Nanobody recognition of an AbiV family protein

A phenylalanine, set in a loop beside a glycine and a valine, marked this site on the AbiV family abortive infection protein from Lactobacillaceae. Helices rich in aspartate flanked the loop. All structures and effects on binding were predicted by computer, and none was measured.

Target: MADFDEVKKLFENTTKFRIRGSEEFNRAIDHVVGQLVDSFTLLENGSYGSAVFLSITAMEETAKTTYAISLPYDPETKKKKEHLVNHTEKHNLAISPVFQLGSRLPDTIGAEKVEEMIEWTHTKQLLEIRNKAVYWEPVEENPTFPNDVFDKRFAQELLMFAIESFDDNLVGFSNYSIELSDKTDDLFDKIRQSYILN

Starting nanobody: QVQLVETGGGSVQAGDSLTLSCAASERDVRIAAMGWYRQVPGKEREPVAALRSNGLVANYADSVEGRFTISRDNAKNTMYLRMSSLKPEDTAVYYCAALVRTPDGRHSLYWGQGTQVTVSS

Folding the sequences together gives this model.
Amino acid sequence: MADFDEVKKLFENTTKFRIRGSEEFNRAIDHVVGQLVDSFTLLENGSYGSAVFLSITAMEETAKTTYAISLPYDPETKKKKEHLVNHTEKHNLAISPVFQLGSRLPDTIGAEKVEEMIEWTHTKQLLEIRNKAVYWEPVEENPTFPNDVFDKRFAQELLMFAIESFDDNLVGFSNYSIELSDKTDDLFDKIRQSYILN
Amino acid sequence: QVQLVETGGGSVQAGDSLTLSCAASERDVRIAAMGWYRQVPGKEREPVAALRSNGLVANYADSVEGRFTISRDNAKNTMYLRMSSLKPEDTAVYYCAALVRTPDGRHSLYWGQGTQVTVSS
Repeated sequence: MADFDEVKKLFENTTKFRIRGSEEFNRAIDHVVGQLVDSFTLLENGSYGSAVFLSITAMEETAKTTYAISLPYDPETKKKKEHLVNHTEKHNLAISPVFQLGSRLPDTIGAEKVEEMIEWTHTKQLLEIRNKAVYWEPVEENPTFPNDVFDKRFAQELLMFAIESFDDNLVGFSNYSIELSDKTDDLFDKIRQSYILN
Repeated sequence: QVQLVETGGGSVQAGDSLTLSCAASERDVRIAAMGWYRQVPGKEREPVAALRSNGLVANYADSVEGRFTISRDNAKNTMYLRMSSLKPEDTAVYYCAALVRTPDGRHSLYWGQGTQVTVSS
């Protein structure tokens, strides 16, 4: 999966890139939730490509935040920690969404669709989707533009997936994250209601 | 409902170590995270450490990072807080907490009864 392998590569030599304590964590999740809310605004305005792009960006920022809190703390020898062998297990969990606990997403879009979207995080498909969401492409005889590729239903599915990725990875690490989840739960419900009526 | 029972509290000297345990009555697949909070009389309950149910990612309050370690034994449905290099300011009632995700995706927080930790100079 190219997107998440590239995220791992960005972090390989950045042991100083660590979130310490609840204050920095709360600022990071404010940033992520801000992107989720902004994606919804774009979706409501019919800017489906932009909404898809921002939903994927929020997932990347979720993964970055998960990775940043997972780094070992060593106040004396920070640089030595960046050479730890076998980062793969930690990084895979930090950047892979885990939908083991809730049922609202599979109940809304179907378990088969959820499994397909999880597989995108293990392949290059999420990177391809992200690029198509931003750039028009001069394809022979059939140029493609973002709103030709993505419709409302797809943008809704991906934003709901991004909300669940945030929830499953980050909610619970601070009191504020639990309070903030009320906002993202309300957002999920709004998208779900629109989605099931179509 | 999840029932949580804390054990391991007590009185120790500054610099000592102590391990708290939190046993869940049953393994509940809806538990998204577990953690420890502490409360000094007259103050609000504050978070100390939290662990996602997968057990690989933990977060700590600044005041305890590097000294405290949270872990989970899935086979025993038990979470632990190993407290090293204890200071008098760590004196508090420690509460185990579990964050449970309801079927609609919302969250409910369940608490244990608390266990006293006292650190003398």

Residues were numbered sequentially along each chain, without an antibody numbering scheme. Every mutation lay in the nanobody's binding loops, CDR1 to CDR3, and each mutant was compared with its parent, the best design up to that point.

1. The first mutant had valine in place of Ala33 (CDR1) and glutamine in place of Leu109 (CDR3). The alanine had rested on target Gly172, the leucine on target Ile178. The mutant ranked higher and became the parent. Val33 stayed on Gly172, while Gln109 only grazed Ile178. A glycine leaves room for a neighbour's side chain, which valine may have filled better, although the mutations were not tested separately.

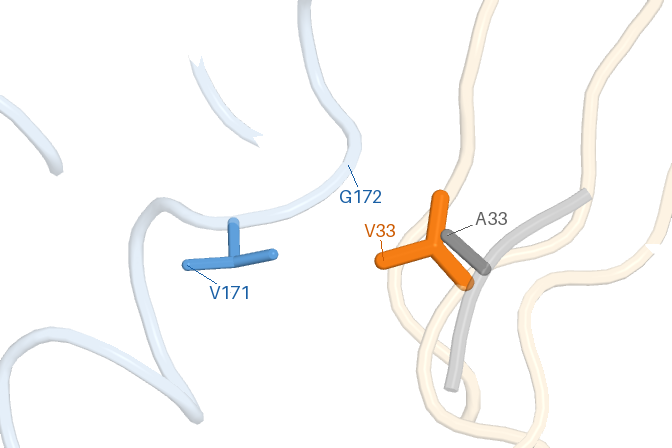
Valine in place of Ala33 near target Val171 and Gly172, with the old side chain gray, the new one orange and target residues blue. The close-ups each come from a single predicted structure, whose polar contacts are dashed; the discussion ignores those that don't recur across predictions.

2. Histidine in place of Val29 (CDR1) came with methionine in place of Arg101 (CDR3). The valine had brushed target Gln100, and the arginine had formed salt bridges with target Glu164, Asp167 and Asp168. This was a much poorer predicted binder. The nanobody shifted, with Met101 lying against target Leu101 and His29 still marginal. Losing the positive charge that matched the acidic cluster was the likeliest cause.

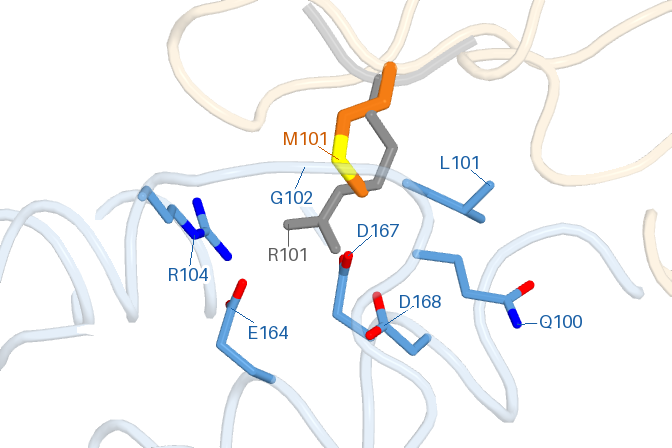
Methionine in place of Arg101, with target Leu101, Glu164, Asp167 and Asp168.

3. CDR2 received phenylalanine in place of Leu51 and tyrosine in place of Arg52. Leu51 had scarcely reached target Phe173, whereas Arg52 lay against it and hydrogen-bonded to the backbone of target Asp168 and Asn169. By the model, the mutant was far less likely to bind. No reliable complex emerged. Tyrosine probably could not reproduce arginine's flexible reach to the backbone, though either new ring might have crowded the loop.

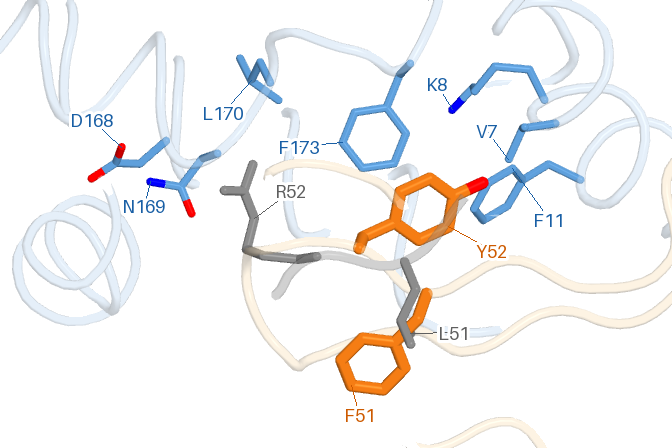
Tyrosine in place of Arg52 and phenylalanine in place of Leu51, with target Asp168, Asn169 and Phe173.

4. This mutant carried proline in place of Arg30 (CDR1), which had grazed target Gln100, and lysine in place of Ser108 (CDR3), which had no stable partner. It was a better predicted binder, and both mutations were kept. Neither new residue held a lasting contact, so the interface offered no clear explanation. Proline may have stiffened CDR1, or lysine may have suited the acidic surface from a distance.

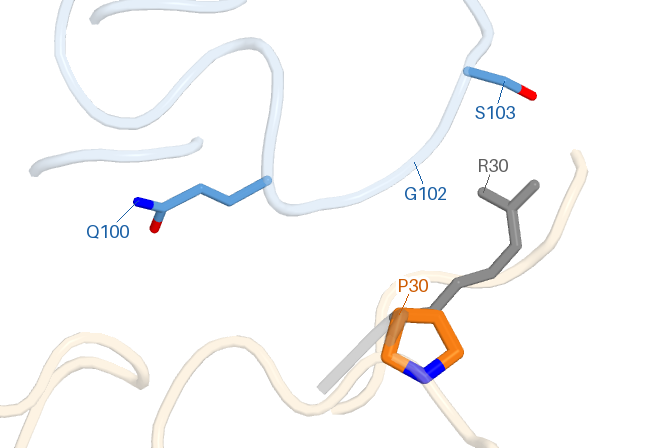
Proline in place of Arg30, with target Gln100, Gly102 and Ser103.

5. Two starting residues returned to CDR1: arginine in place of Pro30, which had made no steady contact, and alanine in place of Val33, which had covered target Gly172. The mutant ranked far below its parent. Arg30 merely skimmed target Leu101 to Ser103, and Ala33 lost its hold on the glycine. This suggested that proline, valine or both had contributed to the earlier gains.

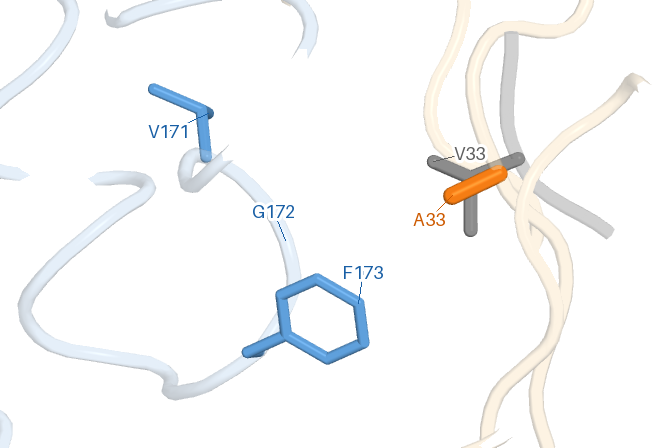
Alanine in place of Val33, with target Val171, Gly172 and Phe173.

6. In CDR3, phenylalanine in place of Leu99 accompanied tyrosine in place of Lys108. The leucine had nestled against target Val171 and Ile178, while the lysine had no regular contact. Predicted binding was much poorer, and no dependable placement was found. A rigid ring may have fitted badly where a branched aliphatic chain had sat, but the change at 108 could also have mattered.

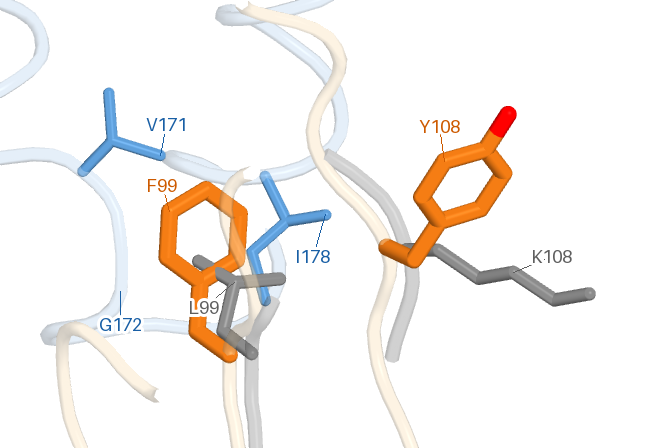
Phenylalanine in place of Leu99 and tyrosine in place of Lys108, with target Val171, Gly172 and Ile178.

7. The mutations here were tyrosine in place of Ala32, aspartate in place of Val57 (CDR2) and tyrosine in place of Arg101. Ala32 had grazed target Leu101, Val57 had lain against target Thr66, Ile69 and Phe173, and Arg101 had paired with the acidic cluster. The model rated this mutant far less likely to bind and could not settle on a complex. Plausible causes included a charge on a largely nonpolar patch and, again, the removal of Arg101.

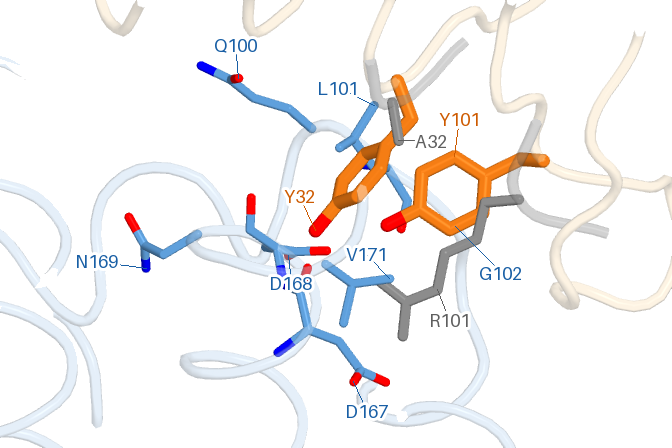
Tyrosines in place of Arg101 and Ala32, overlaid on the parent's pose, with target Leu101, Asp167 and Asp168.

8. CDR2 took proline in place of Leu51, phenylalanine in place of Ser53 and isoleucine in place of Val57. Leu51 had lightly touched target Phe173, and Ser53 target Gln100 and Leu101. Val57 had sat firmly on target Thr66, Ile69 and Phe173. The ranking fell steeply. With no trustworthy pose, the cause remained open: proline, lacking a backbone NH, may have disturbed the strand, or the larger side chains may have lacked room.

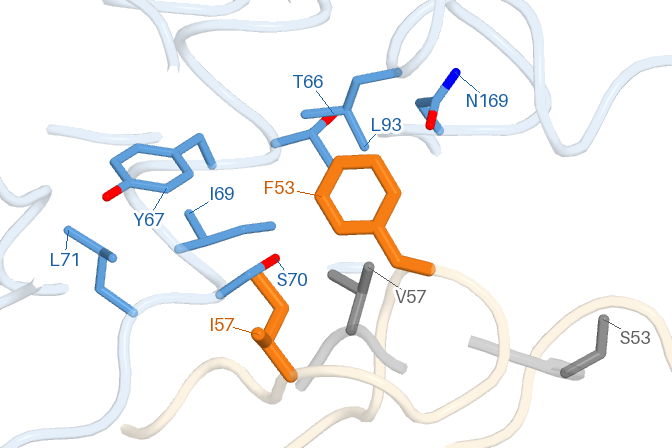
Phenylalanine in place of Ser53 and isoleucine in place of Val57, overlaid on the parent's pose, with target Thr66, Ile69 and Leu93.

9. Also in CDR2, arginine in place of Asn54 was paired with threonine in place of Asn59. The former asparagine had brushed target Gln100, and the latter had leaned on target Ile69 and Phe173. The mutant ranked about level with the parent, which was retained. Arg54 settled against Gln100, and Thr59 kept both partners, suggesting that another small polar residue could serve at 59.

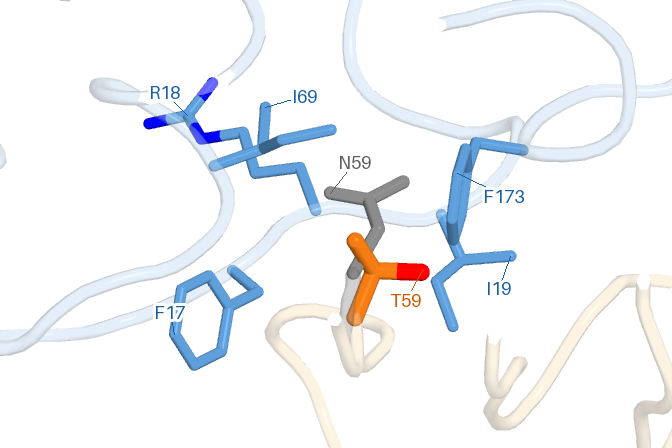
Threonine in place of Asn59, with target Ile69 and Phe173.

10. Arginine in place of Ser53 was combined with histidine in place of Leu99. The serine had been at the fringe of target Gln100 and Leu101, the leucine against target Val171 and Ile178. The result was a poorer predicted binder. Arg53 hardly reached Leu101, while His99 kept the leucine's partners and added target Gly172. If position 99 was responsible, a ring may again have suited this aliphatic surface less well than leucine, despite the added contact.

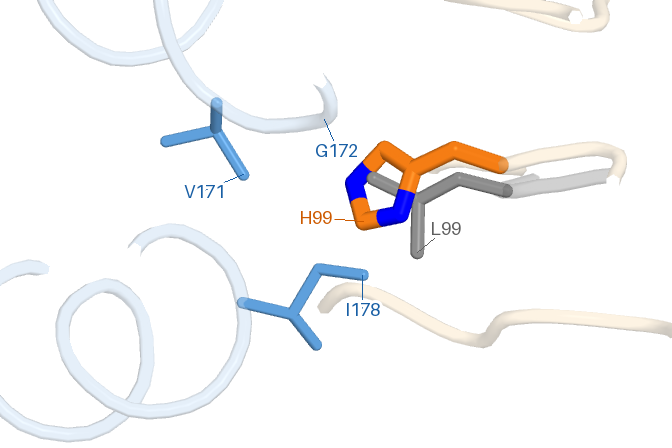
Histidine in place of Leu99, with target Val171, Gly172 and Ile178.

11. This mutant had serine in place of Ala32 and, in CDR3, serine in place of Thr102 and phenylalanine in place of His107. Ala32 had grazed target Leu101, Thr102 had no steady partner, and His107 had rested on target Asp167 and Val171. By the model it was more likely to bind, and it became the parent. Neither serine made a stable contact, but Phe107 kept the histidine's partners and reached target Ser181. Nanobody Pro103 also gained hydrogen bonds through its backbone to target Ser103. The larger, nonpolar ring may have seated CDR3 better, though its effect was not isolated.

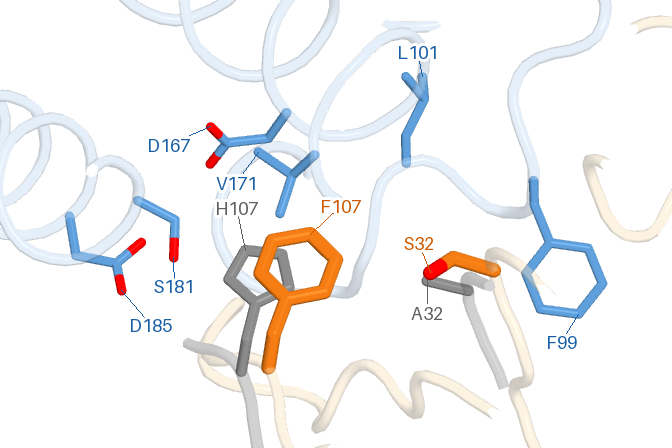
Phenylalanine in place of His107 and serine in place of Ala32, with target Leu101, Asp167, Val171 and Ser181.

12. Arginine in place of Ile31 (CDR1) came with leucine in place of Val57. The isoleucine had no lasting contact, while the valine had fitted against target Thr66, Ser70 and Phe173. The mutant ranked much lower. Arg31 only brushed target Leu101, and Leu57 retained Ser70 alone. Nonpolar character by itself seemed insufficient at 57, where valine's compact shape probably mattered.

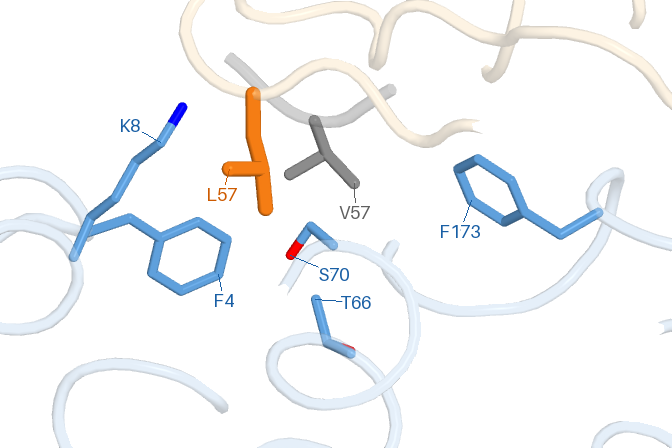
Leucine in place of Val57, with target Thr66, Ser70 and Phe173.

13. Glutamine in place of Arg52 joined two CDR3 mutations, glutamate in place of Asp104 and valine in place of Gly105. Arg52 had hydrogen-bonded to target Asn169, and the backbone of Asp104 to target Arg104. Gly105 had skimmed target Arg104 and Asp185. A far poorer predicted binder resulted. Gln52 lay on target Phe173 without the hydrogen bonds, Glu104 lost contact, and Val105 pressed on target Arg104. Nanobody Pro103 also lost its bonds to target Ser103, so both a missing CDR2 anchor and a distorted CDR3 turn were plausible causes.

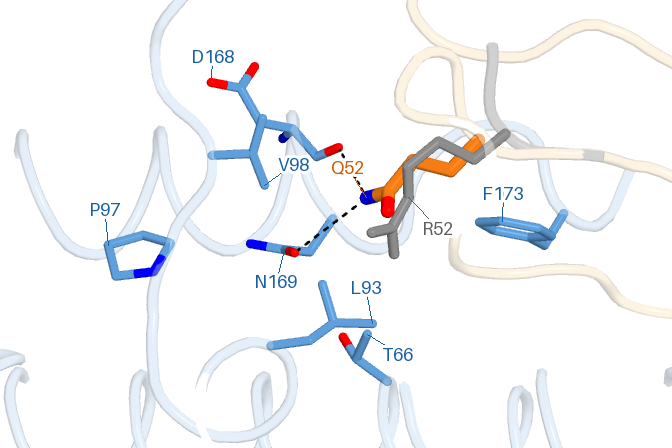
Glutamine in place of Arg52, with target Asp168, Asn169 and Phe173.

14. The mutant bore leucine in place of Gly55 (CDR2), with alanine in place of Pro103 and threonine in place of Arg106 (both CDR3). Gly55 had no steady partner, and the backbone of Pro103 had bonded to target Ser103 and Arg104. Arg106 had formed salt bridges with target Asp182, Asp185, Asp186 and Asp189. Binding became far less likely, by the model. The nanobody shifted, although Ala103 preserved the backbone bonds and Leu55 stayed clear of the target. Thr106 only grazed Asp185, which pointed to the lost salt bridges as the main cost.

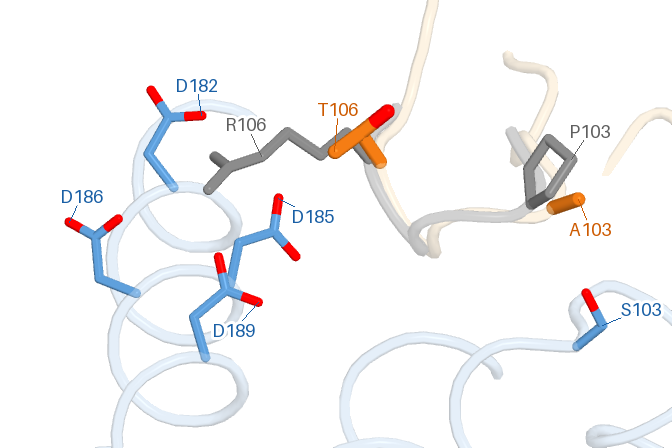
Alanine in place of Pro103 and threonine in place of Arg106, with target Ser103, Asp182, Asp185, Asp186 and Asp189.

15. Glycine in place of Val33 was combined with arginine in place of Ser53 and methionine in place of Gly105. Val33 had covered target Gly172 and Phe173. Ser53 had lightly touched target Phe99, and Gly105 target Arg104 and Asp185. The mutant ranked far lower, with no credible complex. Stripping the side chain from 33 probably left a gap, and methionine may have strained the CDR3 turn.

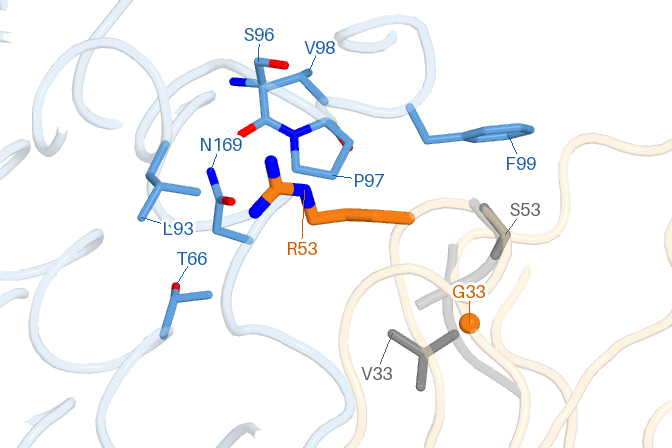
Arginine in place of Ser53 and glycine in place of Val33, overlaid on the parent's pose, with target Leu93, Phe99 and Asn169.

Mutant 11 was the best overall, a far better predicted binder than the starting nanobody, with a confidently modelled interface. It had accumulated Pro30, Ser32, Val33, Ser102, Phe107, Lys108 and Gln109.

Final nanobody: QVQLVETGGGSVQAGDSLTLSCAASERDVPISVMGWYRQVPGKEREPVAALRSNGLVANYADSVEGRFTISRDNAKNTMYLRMSSLKPEDTAVYYCAALVRSPDGRFKQYWGQGTQVTVSS

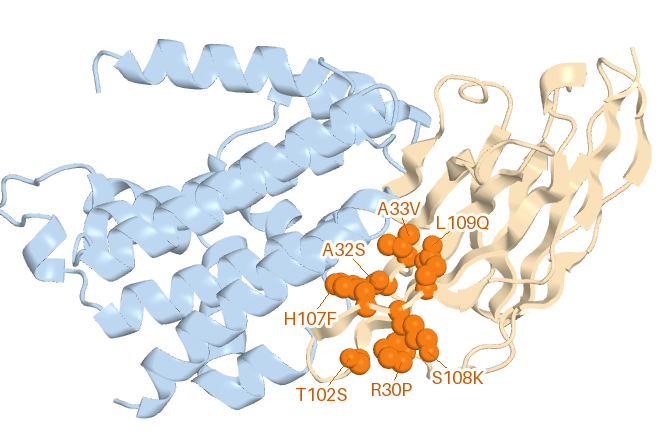
The final complex, with the target pale blue, the nanobody pale orange and side chains that differ from the start as orange spheres.

The predictions favored a close nonpolar fit around the target's Val171 to Phe173 loop, flanked by positive charges. On the nanobody, this meant compact valines at 33 and 57, leucine at 99 against target Val171 and Ile178, and phenylalanine at 107. Arg101 matched the target's acidic cluster around Asp167, Arg106 matched the aspartates from 182 to 189, and Arg52 supplied hydrogen bonds to target Asn169. Nanobody position 59 accepted asparagine or threonine, and the CDR3 turn, with glycine at 105, laid its backbone against target Ser103 and Arg104.

Because mutations always came in groups, the preference at any single position remained an inference. With that caution, the predictions favored designs that avoided replacing those three arginines, shrinking Val33, enlarging or charging Val57, placing a ring at 99, or adding bulk at 105.